# Reshaping a nanobody against an amidase domain

The surface that this nanobody covered consisted mostly of loops, with a small patch of helix alongside. It belonged to an N-acetylmuramoyl-L-alanine amidase domain-containing protein from Hyphomicrobiales.

Target sequence: MPAPAKPITASIIPSDWMPAAKMQWVIVHWTAGTHTASENDRSHYHILIEGSGKPVRGIPSIKLNEVVKVGSPYAGHTLNCNTGAIGVSMCCMGGAVESPFSAAKYPMTRTGDTMTSAVADLCRRYSIPATDTTVLSHAEVQNNLGIQQRGKWDFTRLAFDPTAVGGKACGDKMRAEVRAKFS

Starting nanobody: QVQLQESGGGLVQAGGSLRLSCAASGRTDSIVNMGWFRQAPGKEREFVAAIDLKEGGPYDADSVKGRFAISRDNAKNTVYLQMNSLKPEDTAVYYCAADLYSDGDVPNGEYAYWGQGTQVTVSS

Predicted starting complex, target first:
């Protein structure tokens, strides 16, 4: 008897949110706000994940970030790394302090299934592998890509998993979950 | 509320130099990038140069690289554009702009505050 076929992972991001474009990165953030996507949040990311796990469409099209231009309303989510970069943000962590770590009024929840499912959809749609130089957190950008950031730490901590400390540990956990969803 | 005032424009012969200044006032601690843009008659406004006030890296448009240099004073309230080897095609109104948002590309930032502009005219 042949082995059963692997289940096909259903897309959670509607196809019309993912227009044709040549994209190189998926960069994952938190909003540093409430669990609800504000209008300001929506203007700076392509996909947002609310505290409930609900995906929300950002106002900028992913197409606007294929090549950013002066005056374009592209999603500005990662300093000097916006051309080719899809921004995905979790609505959480308003008021958080990195050191010493103190979870915010709106802590990150264990709703990462929606975030990693959304990232997997994007990786499939745009042919982006899930490596630490192509799918990464904002906190990993400076070390992994050599592009200076202004002390961003989303996410070097996970409020639901204190054993993951640092951008690499948290990012590796995210990437492993994304890869598990490719098939 | 950020207010920007340019100075230093004028008429100069080709090959000459000018130094533009932009003084910022108001909530200057909120500014993360300051930049220079220019607009010639009948053309769209274009990026010239910018400086990241937090990390210090200058950014120059290819058309002016090697000829123009952006810098700032120690108090971070004034930025300068040194313009050398000026050409007639550099003739334009030059605008200072301030970007308060930290995560855009610096040349393509959300420049929300603008000066009134200073004319630079380069005669042949």
């Amino acid at each position: 008897m042949p082995a059963p076929a692997k289940p096909i992972t259903a897309s959670i991001i509607p196809s019309d949110w993912m227009p044709a474009a040549k994209m190189q990165w998926v960069i994952v953030h938190w909003t540093a706000g409430t669990h609800t996507a504000s209008e300001n949040d929506r203007s700076h990311y392509h996909i947002l994940i609310e505290g409930s796990g609900k995906p929300v469409r950002g106002i900028p099209s992913i197409k606007l970030n294929e090549v950013v231009k002066v005056g374009s309303p592209y999603a500005g989510h990662t300093l000097n790394c916006n051309t080719g970069a899809i921004g995905v943000s979790m609505c959480c962590m308003g008021g958080a302090v990195e050191s010493p770590f103190s979870a915010a009024k709106y802590p990150m929840t264990r709703t990462g299934d929606t975030m990693t499912s959304a990232v997997a959809d994007l990786c499939r749609r745009y042919s982006i592998p899930a490596t630490d130089t192509t799918v990464l957190s904002h906190a990993e950008v400076q070390n992994n890509l050599g592009i200076q950031q202004r002390g961003k730490w989303d996410f070097t901590r996970l409020a639901f998993d204190p054993t993951a400390v640092g951008g690499k540990a948290c990012g590796d956990k995210m990437r492993a979950e994304v890869r598990a969803k490719f098939s | 509320q950020v207010q920007l005032q340019e100075s230093g424009g004028g008429l100069v012969q080709a090959g000459g130099s000018l130094r533009l200044s932009c003084a910022a006032s108001g909530r200057t601690d909120s500014i993360v990038n300051m930049g220079w843009f220019r607009q010639a008659p009948g053309k769209e406004r274009e990026f010239v140069a910018a400086i990241d006030l937090k990390e210090g890296g200058p950014y120059d448009a290819d058309s002016v690289k090697g000829r123009f240099a952006i810098s700032r004073d120690n108090a971070k309230n004034t930025v300068y554009l040194q313009m050398n080897s000026l050409k007639p095609e550099d003739t334009a109104v030059y605008y200072c702009a301030a970007d308060l948002y930290s995560d855009g590309d610096v040349p393509n930032g959300e420049y929300a505050y603008w000066g009134q502009g200073t004319q630079v005219t380069v005669s042949s």

Every structure and outcome here was computed by a prediction model rather than measured in a laboratory. Numbering runs sequentially along each chain, not by an antibody scheme, and the CDRs are the nanobody's binding loops. Each design was made from, and compared with, the best so far, called the incumbent.

## Design 1

In the variant with S to R at position 102, binding was predicted to be far weaker than in the starting nanobody. This CDR3 serine had hydrogen-bonded through its backbone to target R150, but the variant had no reliable pose. Arginine has the same backbone, so its bulk or its positive charge near R150 was the likely problem.

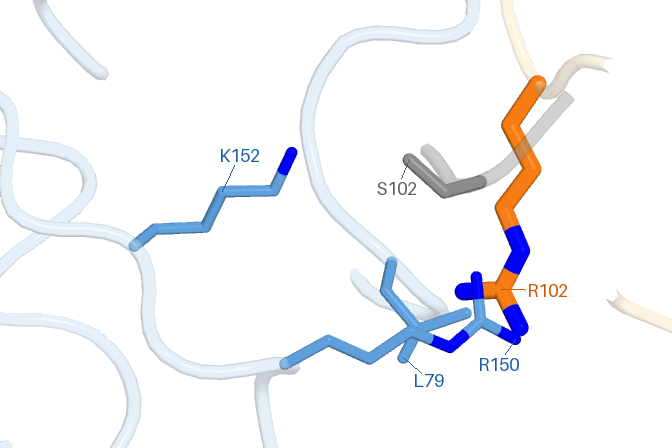
S to R at position 102, overlaid on the earlier pose, with the old side chain gray, the new one orange and target L79, R150 and K152 blue. Only one of the repeated predictions is pictured each time, with dashes for its possible hydrogen bonds; the discussion ignores those that don't recur across predictions.

## Design 2

With D to R at position 52, predicted binding weakened sharply. The CDR2 aspartate had formed a salt bridge with target R150, and the model could not place the variant with confidence. Reversing the charge probably turned attraction into repulsion.

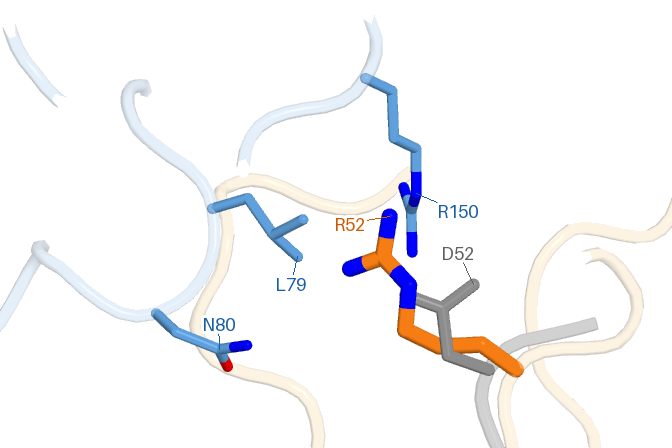
D to R at position 52, overlaid on the earlier pose near target L79, N80 and R150.

## Design 3

Under D to Q at position 103 and D to N at position 105, the modelled interface became far weaker. In CDR3, D103 had formed a salt bridge with target K152, while D105 had hydrogen-bonded to the target backbone from N80 to C81 and N82. No dependable pose remained. Amides lack the charge that strengthens such bonds, but the pairing left each substitution's share unknown.

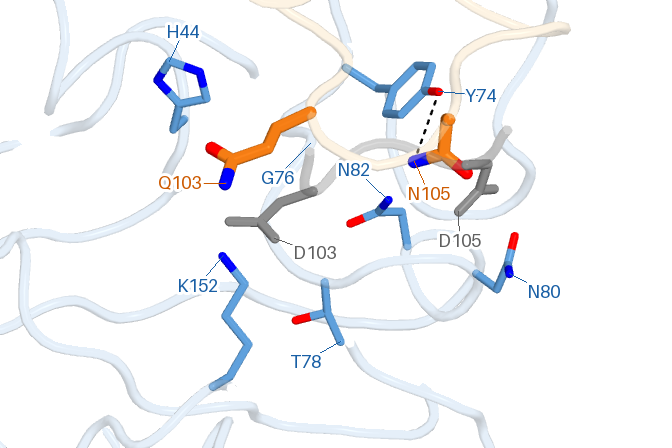
D to Q at position 103 and D to N at position 105, with target residues including N80, N82 and K152.

## Design 4

The model estimated that N to L at position 108 greatly diminished binding. This CDR3 asparagine had lain against target V68, K69, V70 and Y74 and hydrogen-bonded to the backbone of V70. The variant's placement was uncertain, perhaps because a branched, wholly nonpolar side chain fitted poorly beside exposed backbone.

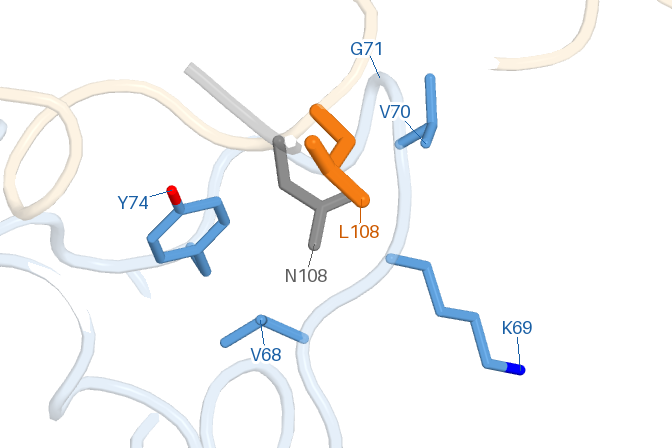
N to L at position 108, overlaid on the earlier pose near target V68, K69, V70 and Y74.

## Design 5

Predicted affinity for the variant with Y to S at position 101 and D to S at position 103 fell steeply. In CDR3, Y101 had rested against target H44 and G76, and D103 had paired with target K152. No convincing complex emerged. Serine supplies neither a broad ring nor a charge, and either loss could have been responsible.

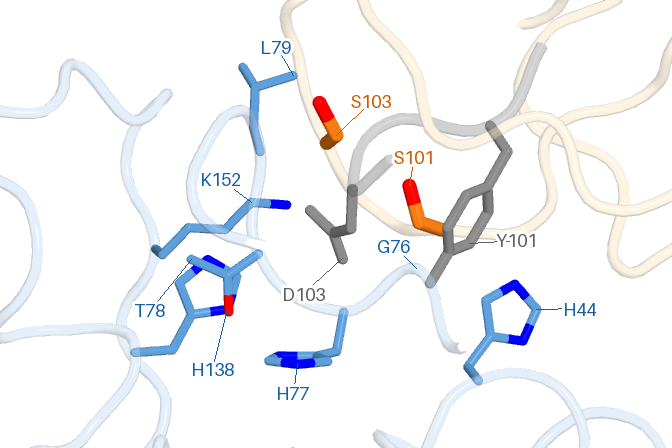
Y to S at position 101 and D to S at position 103, with target residues including H44, G76 and K152.

## Design 6

In the variant with D to G at position 52, binding was predicted to be far weaker than in the incumbent. Glycine left no side chain to pair with target R150, and the pose was again unreliable. Merely avoiding repulsion therefore seemed insufficient at this CDR2 position.

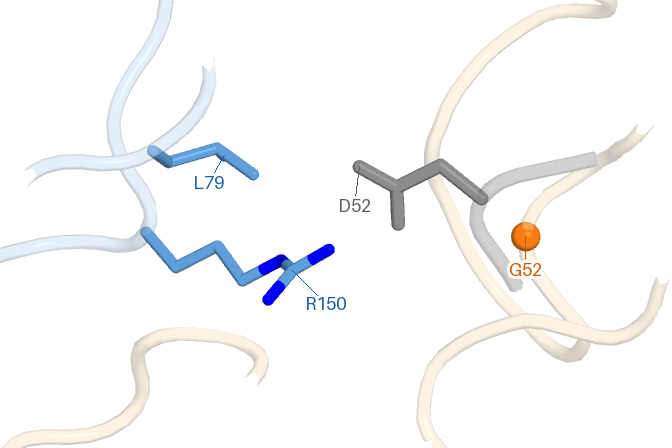
D to G at position 52, overlaid on the earlier pose near target L79 and R150.

## Design 7

With L to I at position 100 and E to R at position 110, both in CDR3, predicted binding improved. Neither residue at position 100 made steady target contact. E110 had only grazed target H44, whereas R110 lay against target P73.

Elsewhere, binder G109 gained a backbone hydrogen bond with target G71, and framework F37 met target V70, although binder Y101 and S102 lost contacts. The loop may have settled closer to this part of the target, but neither substitution could be credited alone. Both were carried forward in the new incumbent.

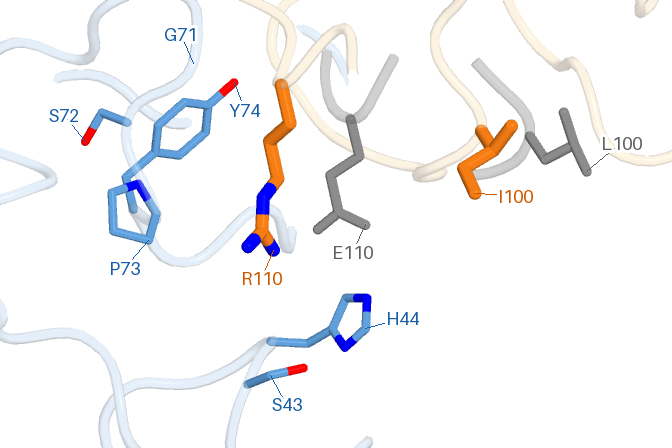
L to I at position 100 and E to R at position 110, with target residues including H44, G71 and P73.

## Design 8

Under G to A at position 104, the modelled interface became neither clearly stronger nor weaker. This CDR3 residue exchanged a backbone hydrogen bond with target N80 for packing against target Y74. Binder S102 regained its bond to target R150, while binder Y59 lost its bond to N80. Gains and losses apparently balanced, and glycine stayed.

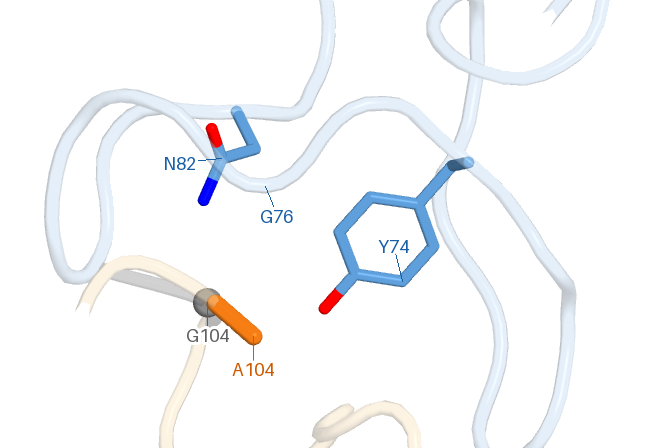
G to A at position 104, with target Y74, G76 and N82.

## Design 9

The model estimated that D to N at position 105 greatly diminished binding. The network linking this CDR3 aspartate to target N80, C81 and N82 gave way to an uncertain pose. Asparagine is similar in size but replaces a hydrogen-bond acceptor with a donor and removes the charge, so the target backbone probably needed a carboxylate. This substitution alone might have explained design 3.

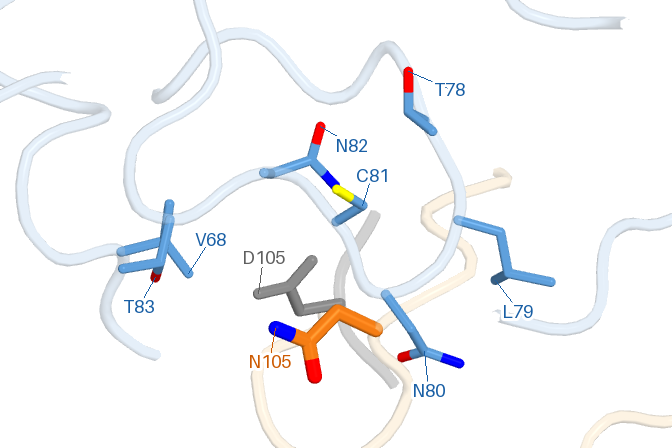
D to N at position 105, overlaid on the earlier pose near target residues including N80, C81 and N82.

## Design 10

Predicted affinity for the variant with P to E at position 107 stayed about the same. The CDR3 proline had brushed target V70 and N80, and glutamate brushed only V70. Binder G104 lost its backbone bond with N80. The new charge found no partner and seemed merely tolerated, so the incumbent stood.

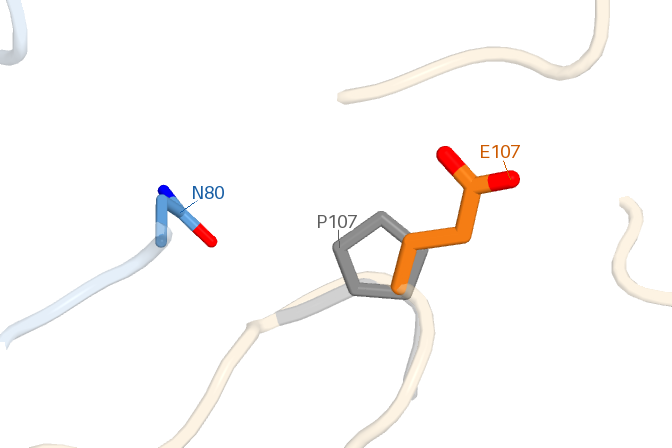
P to E at position 107, with target N80.

## Design 11

In the variant with P to V at position 107, binding was predicted to be stronger than in the incumbent. Like glutamate, valine only skimmed target V70, and binder G104 again lost its bond with target N80. This time, however, binder S102 recovered its backbone bond to target R150. Direct contacts did not explain the gain, which may have reflected valine's influence on the shape of CDR3. This design became the incumbent.

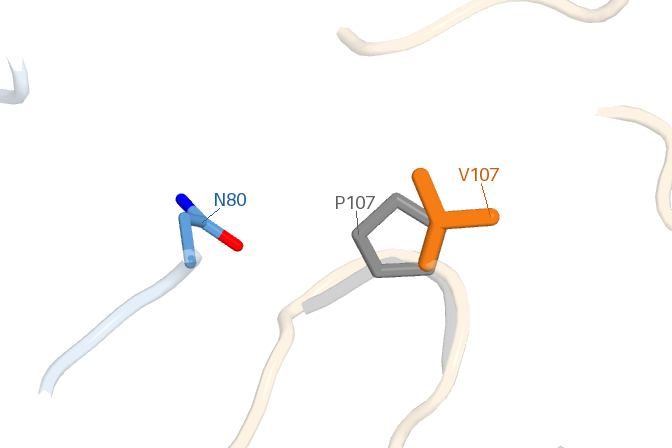
P to V at position 107, with target N80.

## Design 12

With S to R at position 102, now on the updated incumbent, predicted binding weakened sharply. Serine's backbone had again been bonded to target R150, and the variant again could not be placed reliably. The intervening CDR3 substitutions had apparently not accommodated a large, positive residue here.

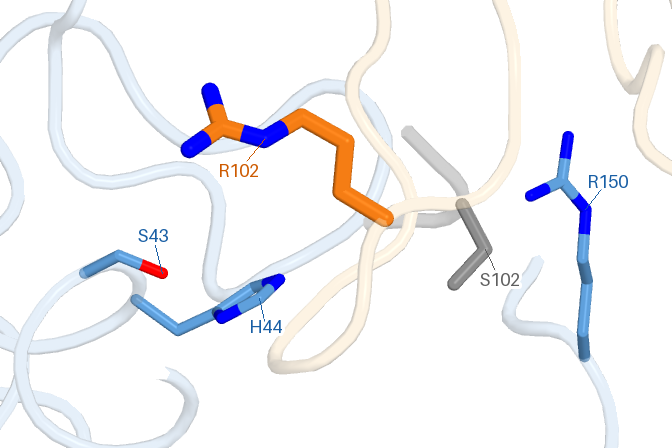
S to R at position 102, overlaid on the earlier pose near target S43, H44 and R150.

## Design 13

Under D to E at position 52, the modelled interface became stronger. Glutamate preserved the CDR2 salt bridge with target R150. Binder Y101 gained hydrogen bonds to the target backbone at Y74 and G76, and binder G104 rejoined target N80. Meanwhile, binder N33 and S102 lost their bonds to R150, and binder D103 its bond to target L79.

The longer acid may have held R150 while letting CDR3 settle differently. The substitution was carried forward.

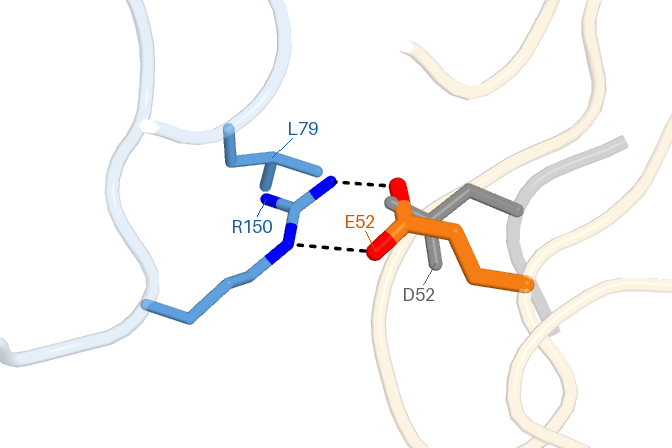
D to E at position 52, with target L79 and R150.

## Design 14

The model estimated that D to V at position 103 greatly diminished binding. A pose survived, with this CDR3 valine against target G76 and H77 and its backbone still bonded to target N82. Gone were the salt bridge with target K152, the backbone bonds with target H77 and T78, and some bonds from neighbouring binder Y101. Nonpolar packing evidently could not replace the acid.

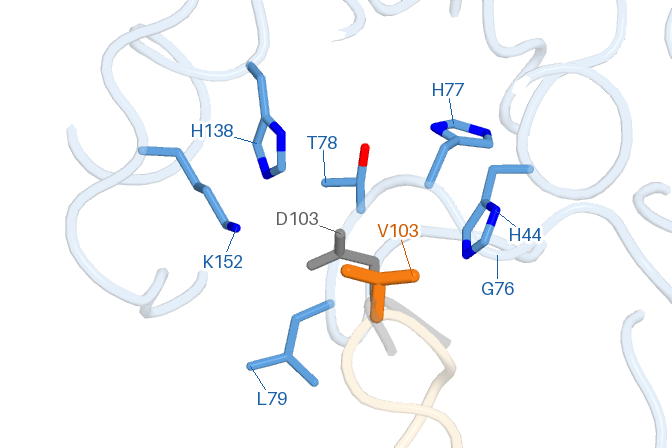
D to V at position 103, with target residues including G76, H77, T78 and K152.

## Design 15

Predicted affinity for the variant with Y to F at position 111 dropped steeply. This CDR3 tyrosine had made only glancing contact with target V70, yet removing its hydroxyl left no trustworthy pose. The contacts did not explain this, though the hydroxyl may have supported the loop's own fold.

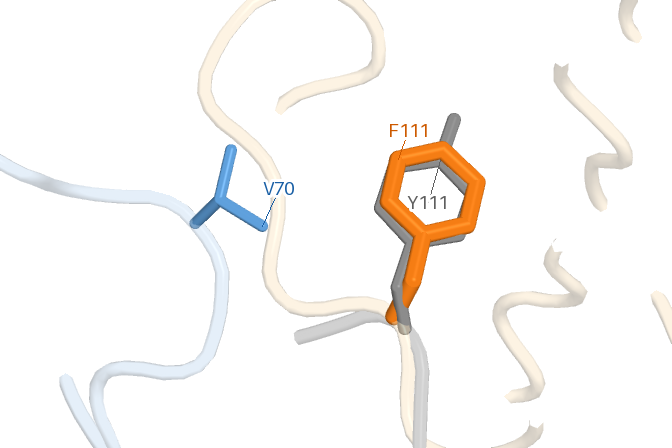
Y to F at position 111, overlaid on the earlier pose near target V70.

## Design 16

In the variant with N to R at position 108, binding was predicted to be about as strong as in the incumbent. Arginine kept this CDR3 position's packing against target V68 and K69 and its backbone bond to target Y74, and also reached target V70. Its flexibility and polar tip may explain why it was tolerated where leucine had not been. Asparagine was retained.

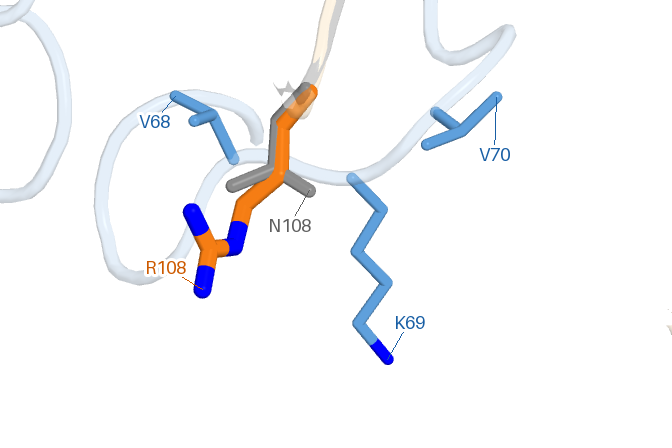
N to R at position 108, with target V68, K69 and V70.

## What the target favored

Design 13 was the best overall, with a confidently modelled interface and predicted binding far stronger than at the start. It carried D to E at position 52, L to I at position 100, P to V at position 107 and E to R at position 110.

Final nanobody: QVQLQESGGGLVQAGGSLRLSCAASGRTDSIVNMGWFRQAPGKEREFVAAIELKEGGPYDADSVKGRFAISRDNAKNTVYLQMNSLKPEDTAVYYCAADIYSDGDVVNGRYAYWGQGTQVTVSS

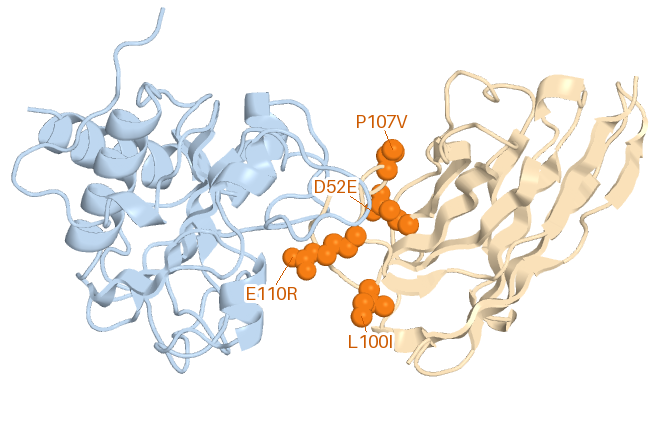
The final complex, with the target pale blue, the binder pale orange and the substituted side chains as orange spheres.

The predictions favored acidic anchors on the binder: glutamate at 52 for target R150, aspartate at 103 for target K152, and aspartate at 105 for the target backbone from N80 to N82. Around them, they favored valine at 107 and the pair of isoleucine at 100 and arginine at 110, the latter against target P73. Binder Y101 lay against target H44 and G76, though it was never tested alone. Position 104 accepted glycine or alanine, and position 108 either of the polar residues tried.

The predictions argued against neutralizing or reversing any acidic anchor, placing arginine at 102 or leucine at 108, and removing the hydroxyl of binder Y111.